The target is a 4Fe-4S ferredoxin from Prosthecochloris: MSDTAKKRRRGRLTVPRKEIAWYPTIEPDACNSCCSCYDFCPKGVFASGEVEGLRRRPKMEVTQPYNCIVLCTACEKVCAAGAISFPKREDFERYVEYYE
The starting antibody, heavy then light chain, each numbered sequentially from its first residue: VH: QVQLQESGPGLVKPSETLSLTCTVSGFSDDDYGFSWIRQPPGKGLEWIGYIDRNGRTYFHSPLKSRVTISVDTSKNQFSLKLSSVTAADTAVYYCAKRERGGGDGDGGGGITYYWGQGTLVTVSS VL: DIQMTQSPSSLSASVGDRVTITCRASENIDGLLAWYQQKQGKAPKLLLYAAGFLADGVPSRFSGSGSGTDYTLTISSLQPEDFATYFCQHDNPYLSTFGQGTKLEIK

A model of the two together, with the target as the first chain:
């Protein structure tokens, strides 16, 4: 038998999405502008920011934070530079109610 | 609007290399990432690999040792090579382009896949 | 790689029926689940992305839900044009996997 990831039931939000402060944070000093997070995220959470000085490529920014799926952290692993972090999961589990 | 067309030999001998080209038209140079997917006749879809905007490649693990994906930006083409083919590699081969869409509030974001028509490659002696 | 398992492998249903197809991932995929419809001889067509969001032009009778490892596609009232094979996909472009497919036939 496989010891794969825990099974999960369907989930729904207990309050409107815009009341839940779950979204990634990008550390600008760590971001290398590779755009992997932008290309990855199907919810359009990221976009290129303004050019920081004329010598640099734009850093990635979280421009649509509430498009992020609550408790999703998938883009963190996509960011090779380690620039993406999320809030503590345990502070947000109460916002997702699972049902059959 | 993005259009994709696969091309290449329809018949490949066992142990040889399958080589396909996908010609791409109607896309912006700022938003590209290309996939190869295949489907044996009467069977399911199998993702082969992906090349991102930075030229990095990613492959289905069982095929990784036999697959090369590359891009020629001057010709708007990307290519698949699959070495040491057997009859198990007989399939319709699709190229596809993944694009993310914009969005607003509740429905924000999104993806679209543009698919080629597919080309059958038969591996037979 | 992540394995995607669909259930059932095939089903027969009548026009107007509610149809449910399930997809299970071998590990958490964070809701990054797409559904495709494929008619014979054609390339697949995206129906849903991110577990439950409709792609452009897809009728509202298609819906999706799920999280973690368990996902569901529902057709609320089956129409004649819905006969096809349906695939789920772990929609991570850097590590993608399709389910084996579900063939939907009309009675």
């Amino acid at each position: 038998m496989s010891d794969t990831a825990k099974k999960r039931r369907r989930g729904r939000l207990t309050v409107p999405r815009k009341e839940i402060a779950w979204y990634p944070t990008i550390e600008p000093d760590a971001c290398n502008s590779c755009c992997s997070c932008y290309d990855f995220c199907p919810k359009g959470v990221f976009a290129s920011g303004e050019v920081e000085g004329l010598r640099r490529r734009p850093k990635m920014e979280v421009t649509q934070p509430y498009n992020c799926i609550v408790l999703c952290t998938a883009c963190e692993k996509v960011c090779a530079a380690g620039a993406i972090s999320f809030p503590k999961r345990e502070d947000f589990e109460r916002y997702v109610e699972y049902y059959e | 609007q993005v259009q994709l067309q696969e091309s290449g030999p329809g018949l490949v001998k066992p142990s040889e290399t399958l080589s396909l080209t996908c010609t791409v038209s109607g896309f912006s140079d700022d938003d590209y990432g290309f996939s190869w997917i295949r489907q044996p006749p009467g069977k399911g879809l199998e993702w082969i690999g992906y090349i991102d905007r930075n030229g990095r490649t990613y492959f289905h693990s069982p095929l990784k040792s036999r697959v090369t994906i590359s891009v020629d930006t001057s010709k708007n083409q990307f290519s698949l090579k699959l070495s040491s083919v057997t009859a198990a590699d007989t399939a319709v081969y699709y190229c596809a382009k993944r694009e993310r869409g914009g969005g607003d509030g509740d429905g924000g974001g999104g993806i679209t896949y543009y698919w080629g028509q597919g080309t059958l490659v038969t591996v037979s002696s | 790689d992540i394995q995607m398992t669909q259930s059932p492998s095939s089903l027969s249903a009548s026009v107007g029926d509610r149809v449910t197809i399930t997809c299970r991932a071998s590990e958490n995929i964070d809701g990054l689940l797409a559904w495709y419809q494929q008619k014979q001889g054609k390339a697949p067509k995206l129906l849903l992305y991110a577990a439950g969001f409709l792609a452009d032009g897809v009728p509202s009778r298609f819906s999706g839900s799920g999280s973690g490892t368990d996902y569901t596609l529902t057709i609320s009232s089956l129409q004649p044009e819905d006969f096809a094979t349906y695939f789920c996909q772990h929609d991570n472009p850097y590590l993608s996997t399709f389910g084996q497919g579900t063939k939907l036939e009309i009675k």
Every structure and every outcome described here is computed; none has been measured.

## Heavy Gly108 and light Leu32

What happens to the starting design, the first template, when heavy p.Gly108Ser + light p.Leu32Ile changes one residue in CDR-H3 and one in CDR-L1? The mutant is favored by the calculation and becomes the new template. Heavy Gly108 only grazes the target's Asn67, whereas heavy Ser108 forms a hydrogen bond to it through its own backbone. Light Leu32 packs against target Phe40 and Pro42; light Ile32 keeps both and adds Ala74. The extra greasy contact probably helps, though the two edits are not separated.

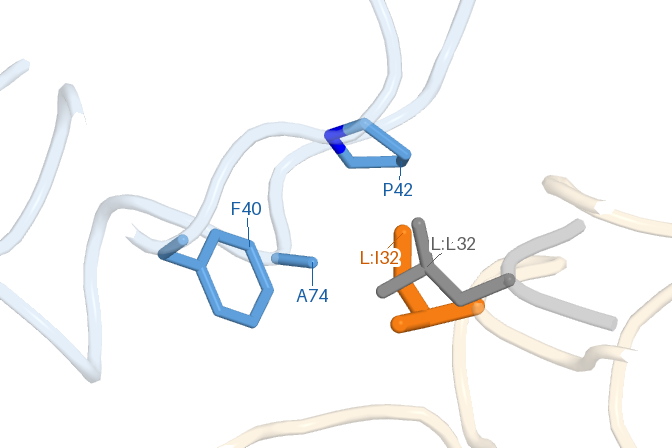
Light p.Leu32Ile beside target Phe40, Pro42 and Ala74, with the old side chain in gray, the new one in orange and the target's residues in blue. Here and below, any dashes link polar atoms that lie close in one sampled model; some don't hold up in repeat predictions, and the text doesn't count them.

## Light Asp30 and light Ala50

Can the light chain carry more grease, with p.Asp30Leu in CDR-L1 + p.Ala50Ile in CDR-L2? This mutant is inferior by the score, and by a large margin, so the template stays. The edited residues do touch the target: light Leu30 trades Cys72 for Lys77 while keeping Ala74, and light Ile50 keeps Pro42 and adds Ile69. But the modelled pose shifts, and light Ile32 loses Pro42, light Phe53 loses Lys43 and light Tyr94 loses Phe40. Perhaps the bulkier side chains fit only by displacing their neighbors.

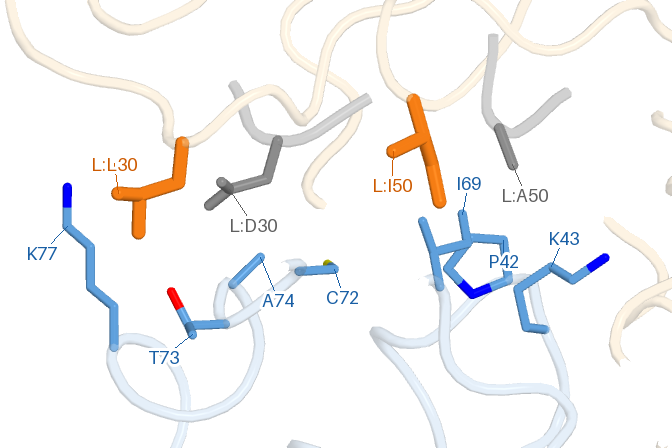
Light p.Asp30Leu and p.Ala50Ile near target Pro42, Ile69, Cys72, Ala74 and Lys77.

## Heavy Asp30 and heavy Gly109

What does the calculation make of heavy p.Asp30Lys + p.Gly109Asn, the first in CDR-H1 and the second in CDR-H3? It is indifferent: the mutant scores about level with the template, which is kept. Heavy Asp30 has only a marginal contact with target Tyr38, and heavy Lys30 has no lasting one. Heavy Asn109 packs against target Lys43, which heavy Gly109 merely brushes. One small gain and one small loss may simply cancel.

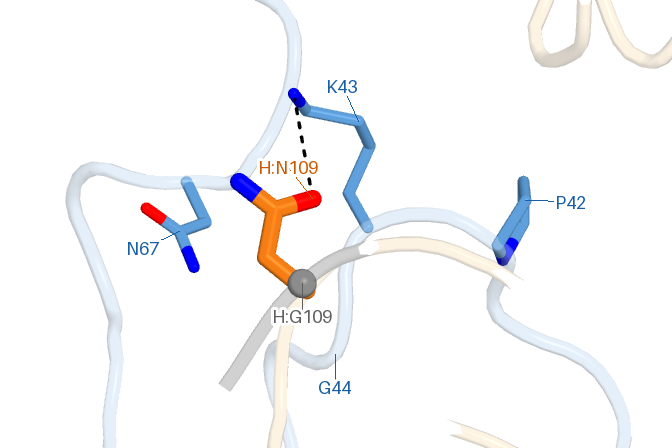
Heavy p.Gly109Asn near target Pro42, Lys43, Gly44 and Asn67.

## Heavy Ser108 and heavy Ile111

Would larger greasy side chains suit CDR-H3, as in heavy p.Ser108Leu + p.Ile111Phe? By the score the mutant is inferior, and the template is unchanged. Heavy Ser108's backbone hydrogen bond to target Asn67 disappears, and heavy Leu108 just skims Lys43 and Gly44. Heavy Phe111 still packs on target Pro42 and reaches Cys41 as well. The lost hydrogen bond may matter more than the added bulk, but the pair cannot be untangled.

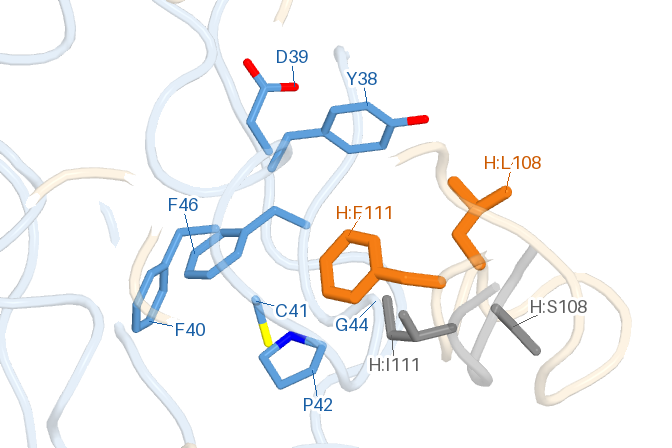
Heavy p.Ser108Leu and p.Ile111Phe near target Cys41, Pro42 and Gly44.

## Heavy Arg53 and heavy Arg98

How much rests on two arginines, one in CDR-H2 and one in CDR-H3, if heavy p.Arg53His + p.Arg98Gly replaces both? The mutant is strongly disfavored by the calculation, and the template carries on. In the template, heavy Arg53 packs on target Cys35 and forms a salt bridge with Asp39, while heavy Arg98's side chain hydrogen-bonds to the backbone of Asp39 and Phe40. The model cannot place the mutant reliably, so its new contacts are unknown. Losing positive charge beside acidic Asp39 is a likely part of the problem.

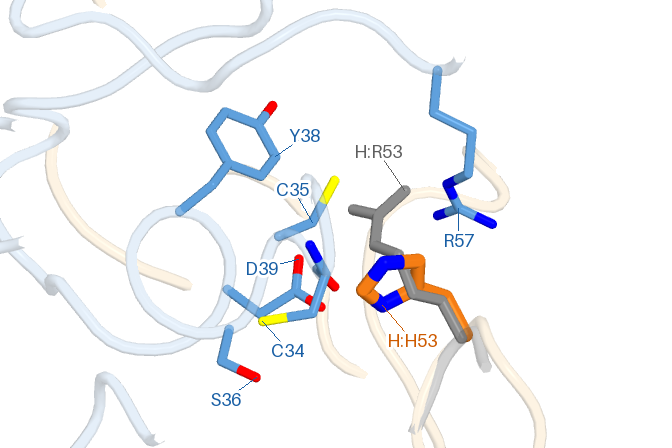
Heavy p.Arg53His laid onto the template's pose, near target Cys35, Tyr38 and Asp39.

## Heavy Asp106 and light Tyr94

What follows from heavy p.Asp106Gly in CDR-H3 + light p.Tyr94Phe in CDR-L3, the second of which removes just a hydroxyl? The mutant is superior by the score and becomes the template. Heavy residue 106 has no steady target contact before or after. Light Tyr94 hydrogen-bonds to the backbone of target Ser36 and packs on Ser36, Phe40 and Val78; light Phe94 gives up that bond and Val78, but packs on Asp39. Elsewhere, heavy Tyr50 gains a hydrogen bond to target Asp39 and light Asp30 a salt bridge with Lys77, while heavy Asp52 comes close to Asp39, a pairing of like charges. The new polar contacts may outweigh the lost one.

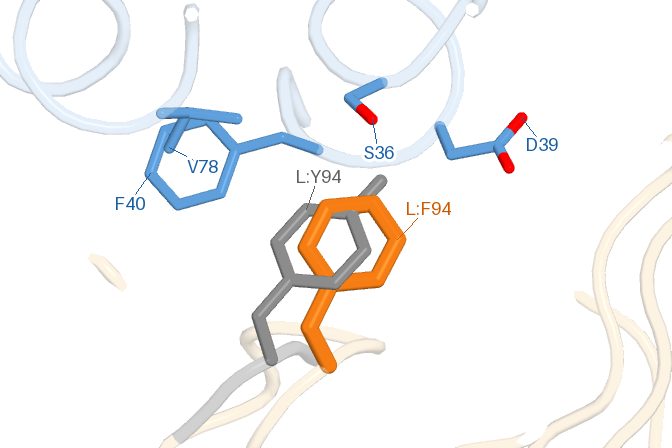
Light p.Tyr94Phe with target Ser36, Asp39, Phe40 and Val78.

## Heavy Asn54 and light Asn92

Can histidine stand in for asparagine on both chains, with heavy p.Asn54His in CDR-H2 + light p.Asn92His in CDR-L3? The calculation disfavors this mutant heavily, leaving the template in place. Heavy Asn54 hydrogen-bonds to the backbone of target Cys34 and to Arg57; light Asn92 packs on Phe40. With histidine at both positions, no trustworthy placement emerges. The contacts do not show which edit is responsible, or why.

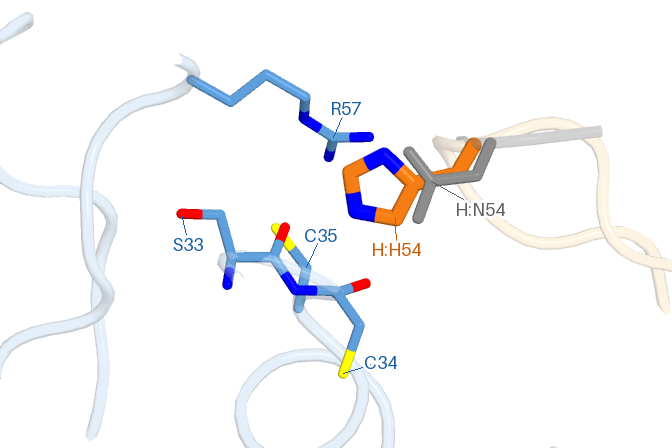
Heavy p.Asn54His laid onto the template's pose, near target Ser33, Cys34, Cys35 and Arg57.

## Heavy Asp31 and light Phe94

Does heavy p.Asp31His in CDR-H1 + light p.Phe94Leu in CDR-L3 keep enough of the interface? Far from it, by the score: the mutant is much inferior, and the template remains. Heavy His31 holds target Tyr38 and adds Cys35. Light Leu94, however, leaves Ser36, Asp39 and Phe40 for Val78 and Ala80. The pose shifts, and heavy Tyr50 loses its hydrogen bond to Asp39, as heavy Asn54 does to the backbone of Cys34. Leucine is greasy but not aromatic, which may be why it fails to hold the ring's place.

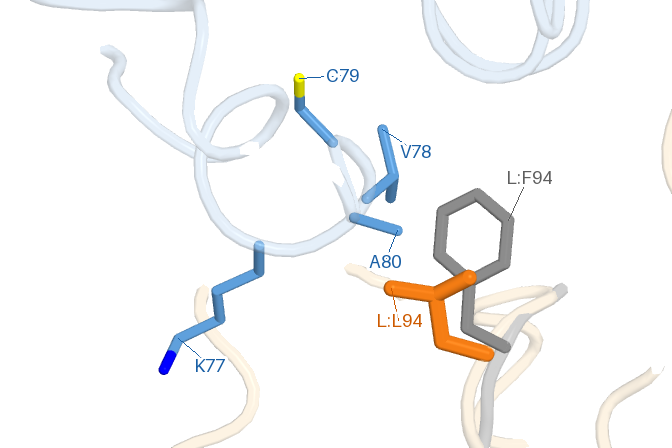
Light p.Phe94Leu in the mutant's pose, with the old binder laid onto it, near target Lys77, Val78 and Ala80.

## Light Ile32 and light Phe53

What if CDR-L1 gains a charge and CDR-L2 a larger ring, through light p.Ile32Arg + p.Phe53Trp? The mutant is disfavored by the calculation, so the template holds. Light Arg32 still packs on target Phe40 and Pro42 but loses Ala74; light Trp53 keeps Lys43 but loses Ile69. Farther away, heavy Arg53 loses its salt bridge with Asp39, and heavy Arg98 its hydrogen bond to the backbone of Phe40. A charged side chain is probably a poor match for the greasy patch that light Ile32 covers.

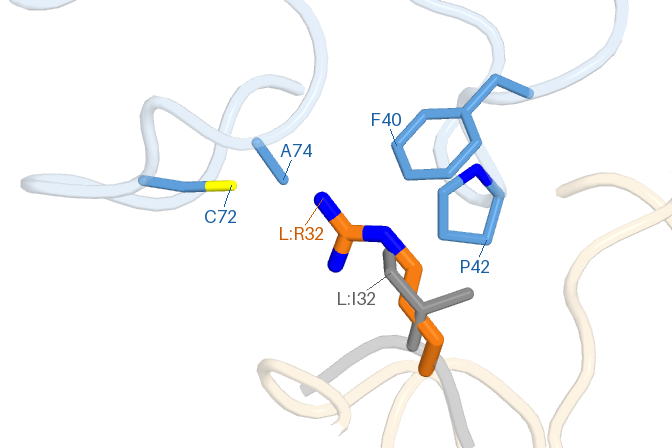
Light p.Ile32Arg near target Phe40, Pro42, Cys72 and Ala74.

## Heavy Arg53 and heavy Ser108

Can the heavy chain move its positive charge from CDR-H2 to CDR-H3, with p.Arg53Gly + p.Ser108Lys? By the score the result is far inferior, and the template is retained. Heavy Arg53 packs on target Cys35 and Tyr38 and bridges to Asp39, while heavy Ser108 now has only a slight contact with Asn67. The mutant's pose is too uncertain to read. Glycine has no side chain to pair with Asp39, a plausible reason for the drop, although heavy Lys108 could contribute.

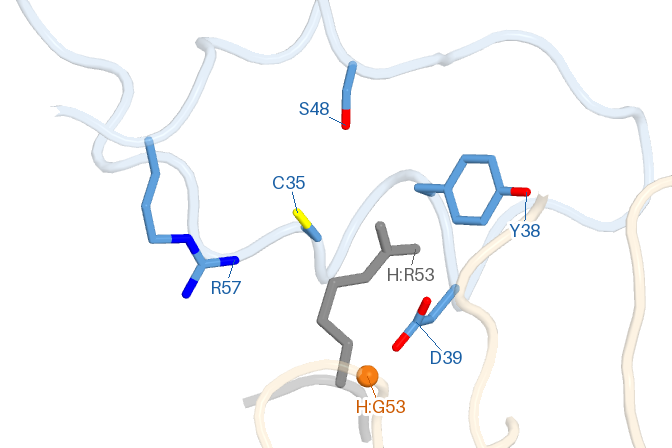
Heavy p.Arg53Gly laid onto the template's pose, near target Cys35, Tyr38, Asp39 and Ser48.

## Heavy Arg98 and light Asn28

Is a greasy residue acceptable in CDR-H3 if CDR-L1 gains a ring, as in heavy p.Arg98Val + light p.Asn28Tyr? The calculation disfavors it by a wide margin, and the template stands. Heavy Arg98's side chain hydrogen-bonds to the backbone of target Asp39 and Phe40 and packs on Pro42; light Asn28 has no steady contact to lose. The model settles on no dependable arrangement for the mutant. Valine's side chain cannot form hydrogen bonds, which probably counts against it here.

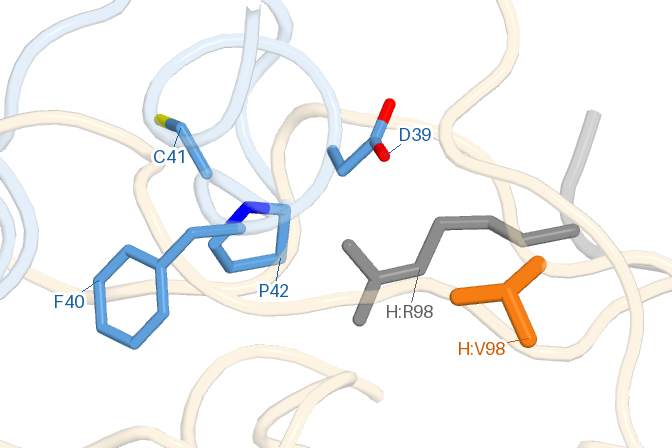
Heavy p.Arg98Val laid onto the template's pose, near target Asp39, Phe40, Cys41 and Pro42.

## Heavy Asp31 and heavy Ile111

How does the heavy chain fare with p.Asp31Pro in CDR-H1 + p.Ile111Thr in CDR-H3? Inferior by the score, this mutant is set aside and the template kept. Heavy Asp31 packs on target Tyr38, but heavy Pro31 finds no lasting contact; neighboring heavy Asp30 packs there instead, close to like-charged Asp39. Heavy Ile111 packs on Pro42, whereas heavy Thr111 hydrogen-bonds to that residue's backbone. Light Thr72 also loses a hydrogen bond to target Arg8, and light Pro93 its packing on Asp39. Smaller, more polar threonine may be a weak substitute for isoleucine against proline.

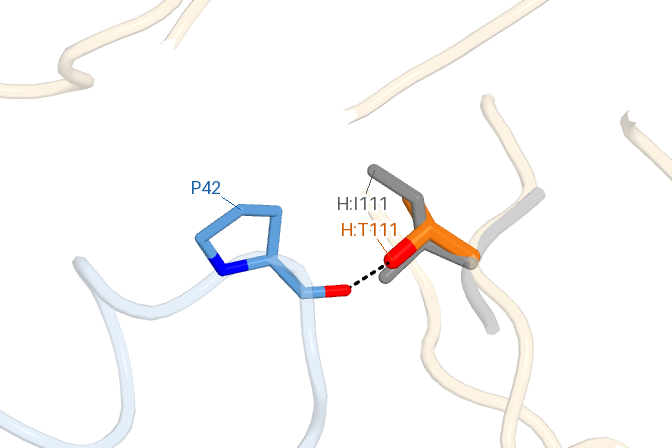
Heavy p.Ile111Thr beside target Pro42.

## Heavy Arg100 and heavy Gly105

What if the charge at one CDR-H3 position is reversed and a positive one is added nearby, with heavy p.Arg100Glu + p.Gly105Arg? The mutant is disfavored by the calculation, and severely; the template does not change. Heavy Arg100 hydrogen-bonds to the backbone of target Tyr38 and Asp39 and packs on both residues, while heavy Gly105 has no steady contact. No credible pose is found for the mutant. Glutamate would bring negative charge toward Asp39, so repulsion is a reasonable suspicion.

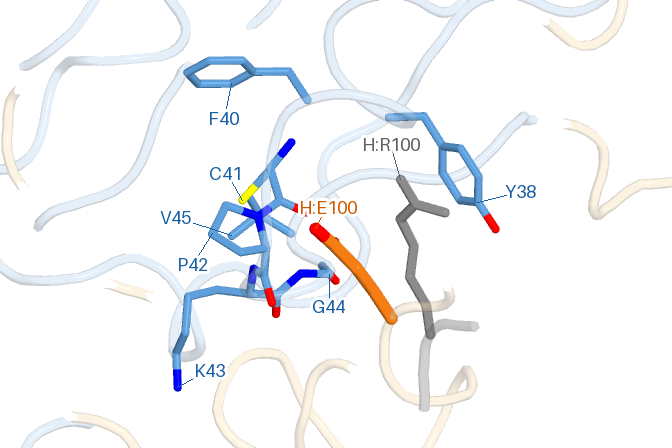
Heavy p.Arg100Glu laid onto the template's pose, near target Tyr38, Phe40, Pro42 and Gly44.

## Heavy Arg100 and heavy Gly106

Does a compact, uncharged residue do the job in CDR-H3, as in heavy p.Arg100Pro + p.Gly106Leu? It is far inferior by the score, and the template persists. Heavy Pro100 packs on target Asp39 alone, without the hydrogen bonds of heavy Arg100 or its contact with Tyr38. Heavy Leu106, like the glycine before it, touches nothing steadily. The pose shifts, costing heavy Tyr50 its hydrogen bond to Asp39 and light Thr72 its bond to Arg8. Proline's side chain cannot hydrogen-bond, which likely explains some of the loss.

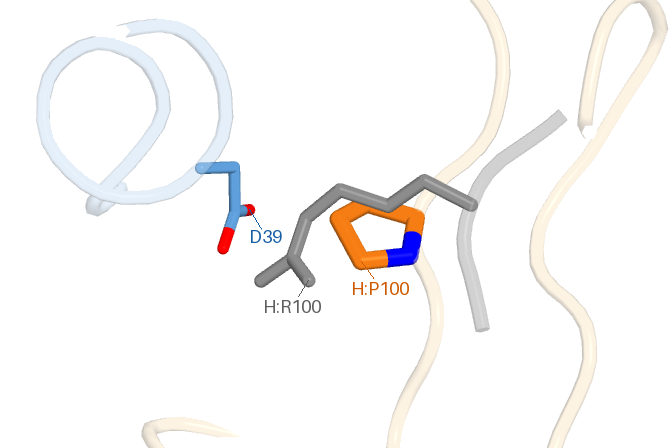
Heavy p.Arg100Pro in the mutant's pose, with the old binder laid onto it, near target Asp39.

## Heavy Asn54 and light Phe53

What do smaller greasy residues do in the two CDR2 loops, with heavy p.Asn54Pro + light p.Phe53Val? The calculation disfavors the mutant strongly, so the template is still the one to beat. Heavy Pro54 gives up the hydrogen bonds to the backbone of target Cys34 and to Arg57, and scarcely meets Gly44. Light Phe53 packs on Lys43 and Ile69; light Val53 reaches nothing steadily. The whole predicted pose is different. Valine may be too small to replace the ring, but heavy Pro54 could be equally to blame.

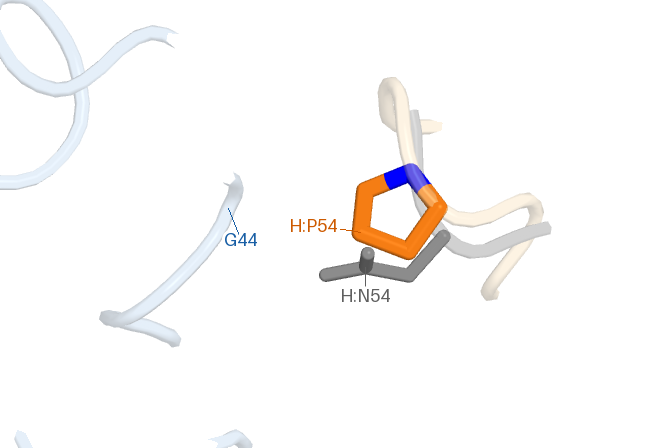
Heavy p.Asn54Pro in the mutant's pose, with the old binder laid onto it, near target Gly44.

## Heavy Asn54 and light Gly31

And aromatic residues, with heavy p.Asn54Tyr in CDR-H2 + light p.Gly31Phe in CDR-L1? This mutant is superior by the score and replaces the template. Heavy Tyr54 gives up the hydrogen bonds of heavy Asn54 and packs on target Cys35 and Arg57. Light Phe31 packs on Ile69 and Cys72, where light Gly31 had no steady contact, and heavy Arg56 now packs on Cys34. The costs are light Asp30's salt bridge with Lys77 and light Thr72's hydrogen bond to Arg8. The two rings probably repay this with added contact area.

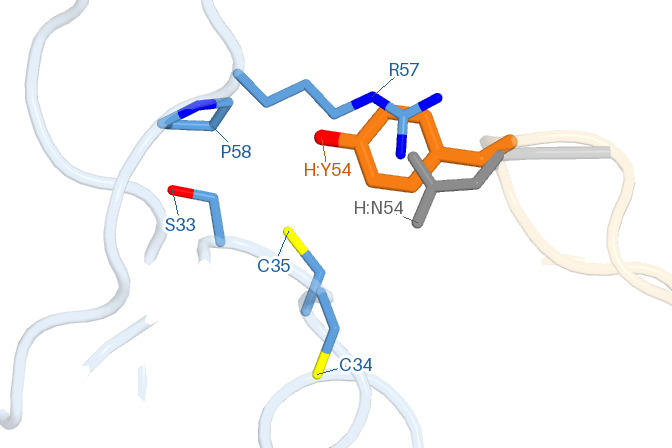
Heavy p.Asn54Tyr near target Cys34, Cys35, Arg57 and Pro58.

## The best design and what this target wants

The last mutant is the overall best, and the calculation favors it by a large margin over the starting design. It carries heavy p.Asn54Tyr + p.Asp106Gly + p.Gly108Ser and light p.Gly31Phe + p.Leu32Ile + p.Tyr94Phe: VH: QVQLQESGPGLVKPSETLSLTCTVSGFSDDDYGFSWIRQPPGKGLEWIGYIDRYGRTYFHSPLKSRVTISVDTSKNQFSLKLSSVTAADTAVYYCAKRERGGGDGGGSGGITYYWGQGTLVTVSS VL: DIQMTQSPSSLSASVGDRVTITCRASENIDFILAWYQQKQGKAPKLLLYAAGFLADGVPSRFSGSGSGTDYTLTISSLQPEDFATYFCQHDNPFLSTFGQGTKLEIK

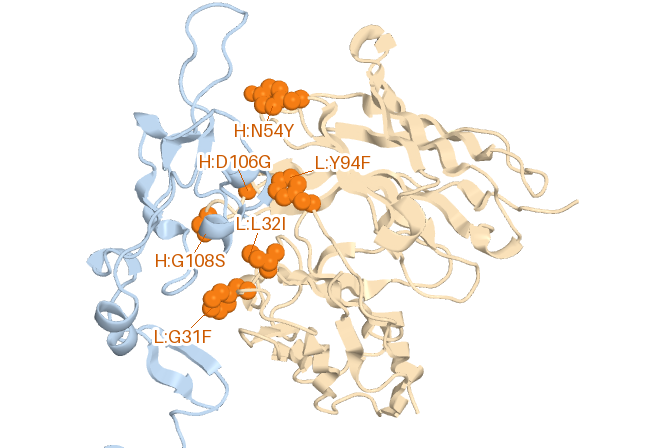
The whole final complex, with the target in pale blue, the binder in pale orange and the side chains that differ from the start as orange spheres.

The predictions favor keeping arginine at heavy 53, 98 and 100, around the target's stretch from Tyr38 to Pro42. Heavy Arg53 pairs with Asp39, and the other two hydrogen-bond to the target's backbone. Every mutant that replaces one of them falls far behind, though always with a second edit present. Glycine, valine, proline and a reversed charge are the replacements to avoid.

On the light chain, position 32 appears to want a greasy side chain against Phe40, Pro42 and Ala74, with isoleucine doing well and arginine poorly. Position 94 seems to want an aromatic ring: phenylalanine sits in the best design, while leucine appears in a much weaker mutant. Phenylalanine at 53 remains the safest choice, since tryptophan and valine both came with losses. Phenylalanine at 31 looks useful against Ile69 and Cys72.

At heavy 54, tyrosine is favored where histidine and proline are not, so neither a ring nor grease alone is enough. Isoleucine at heavy 111 and aspartate at heavy 31 are best left alone, on evidence blurred by paired edits. Heavy 30 and 109 look tolerant. Finally, adding bulk at light 30 and 50 together is best avoided, because it goes with a shifted pose and a much poorer prediction.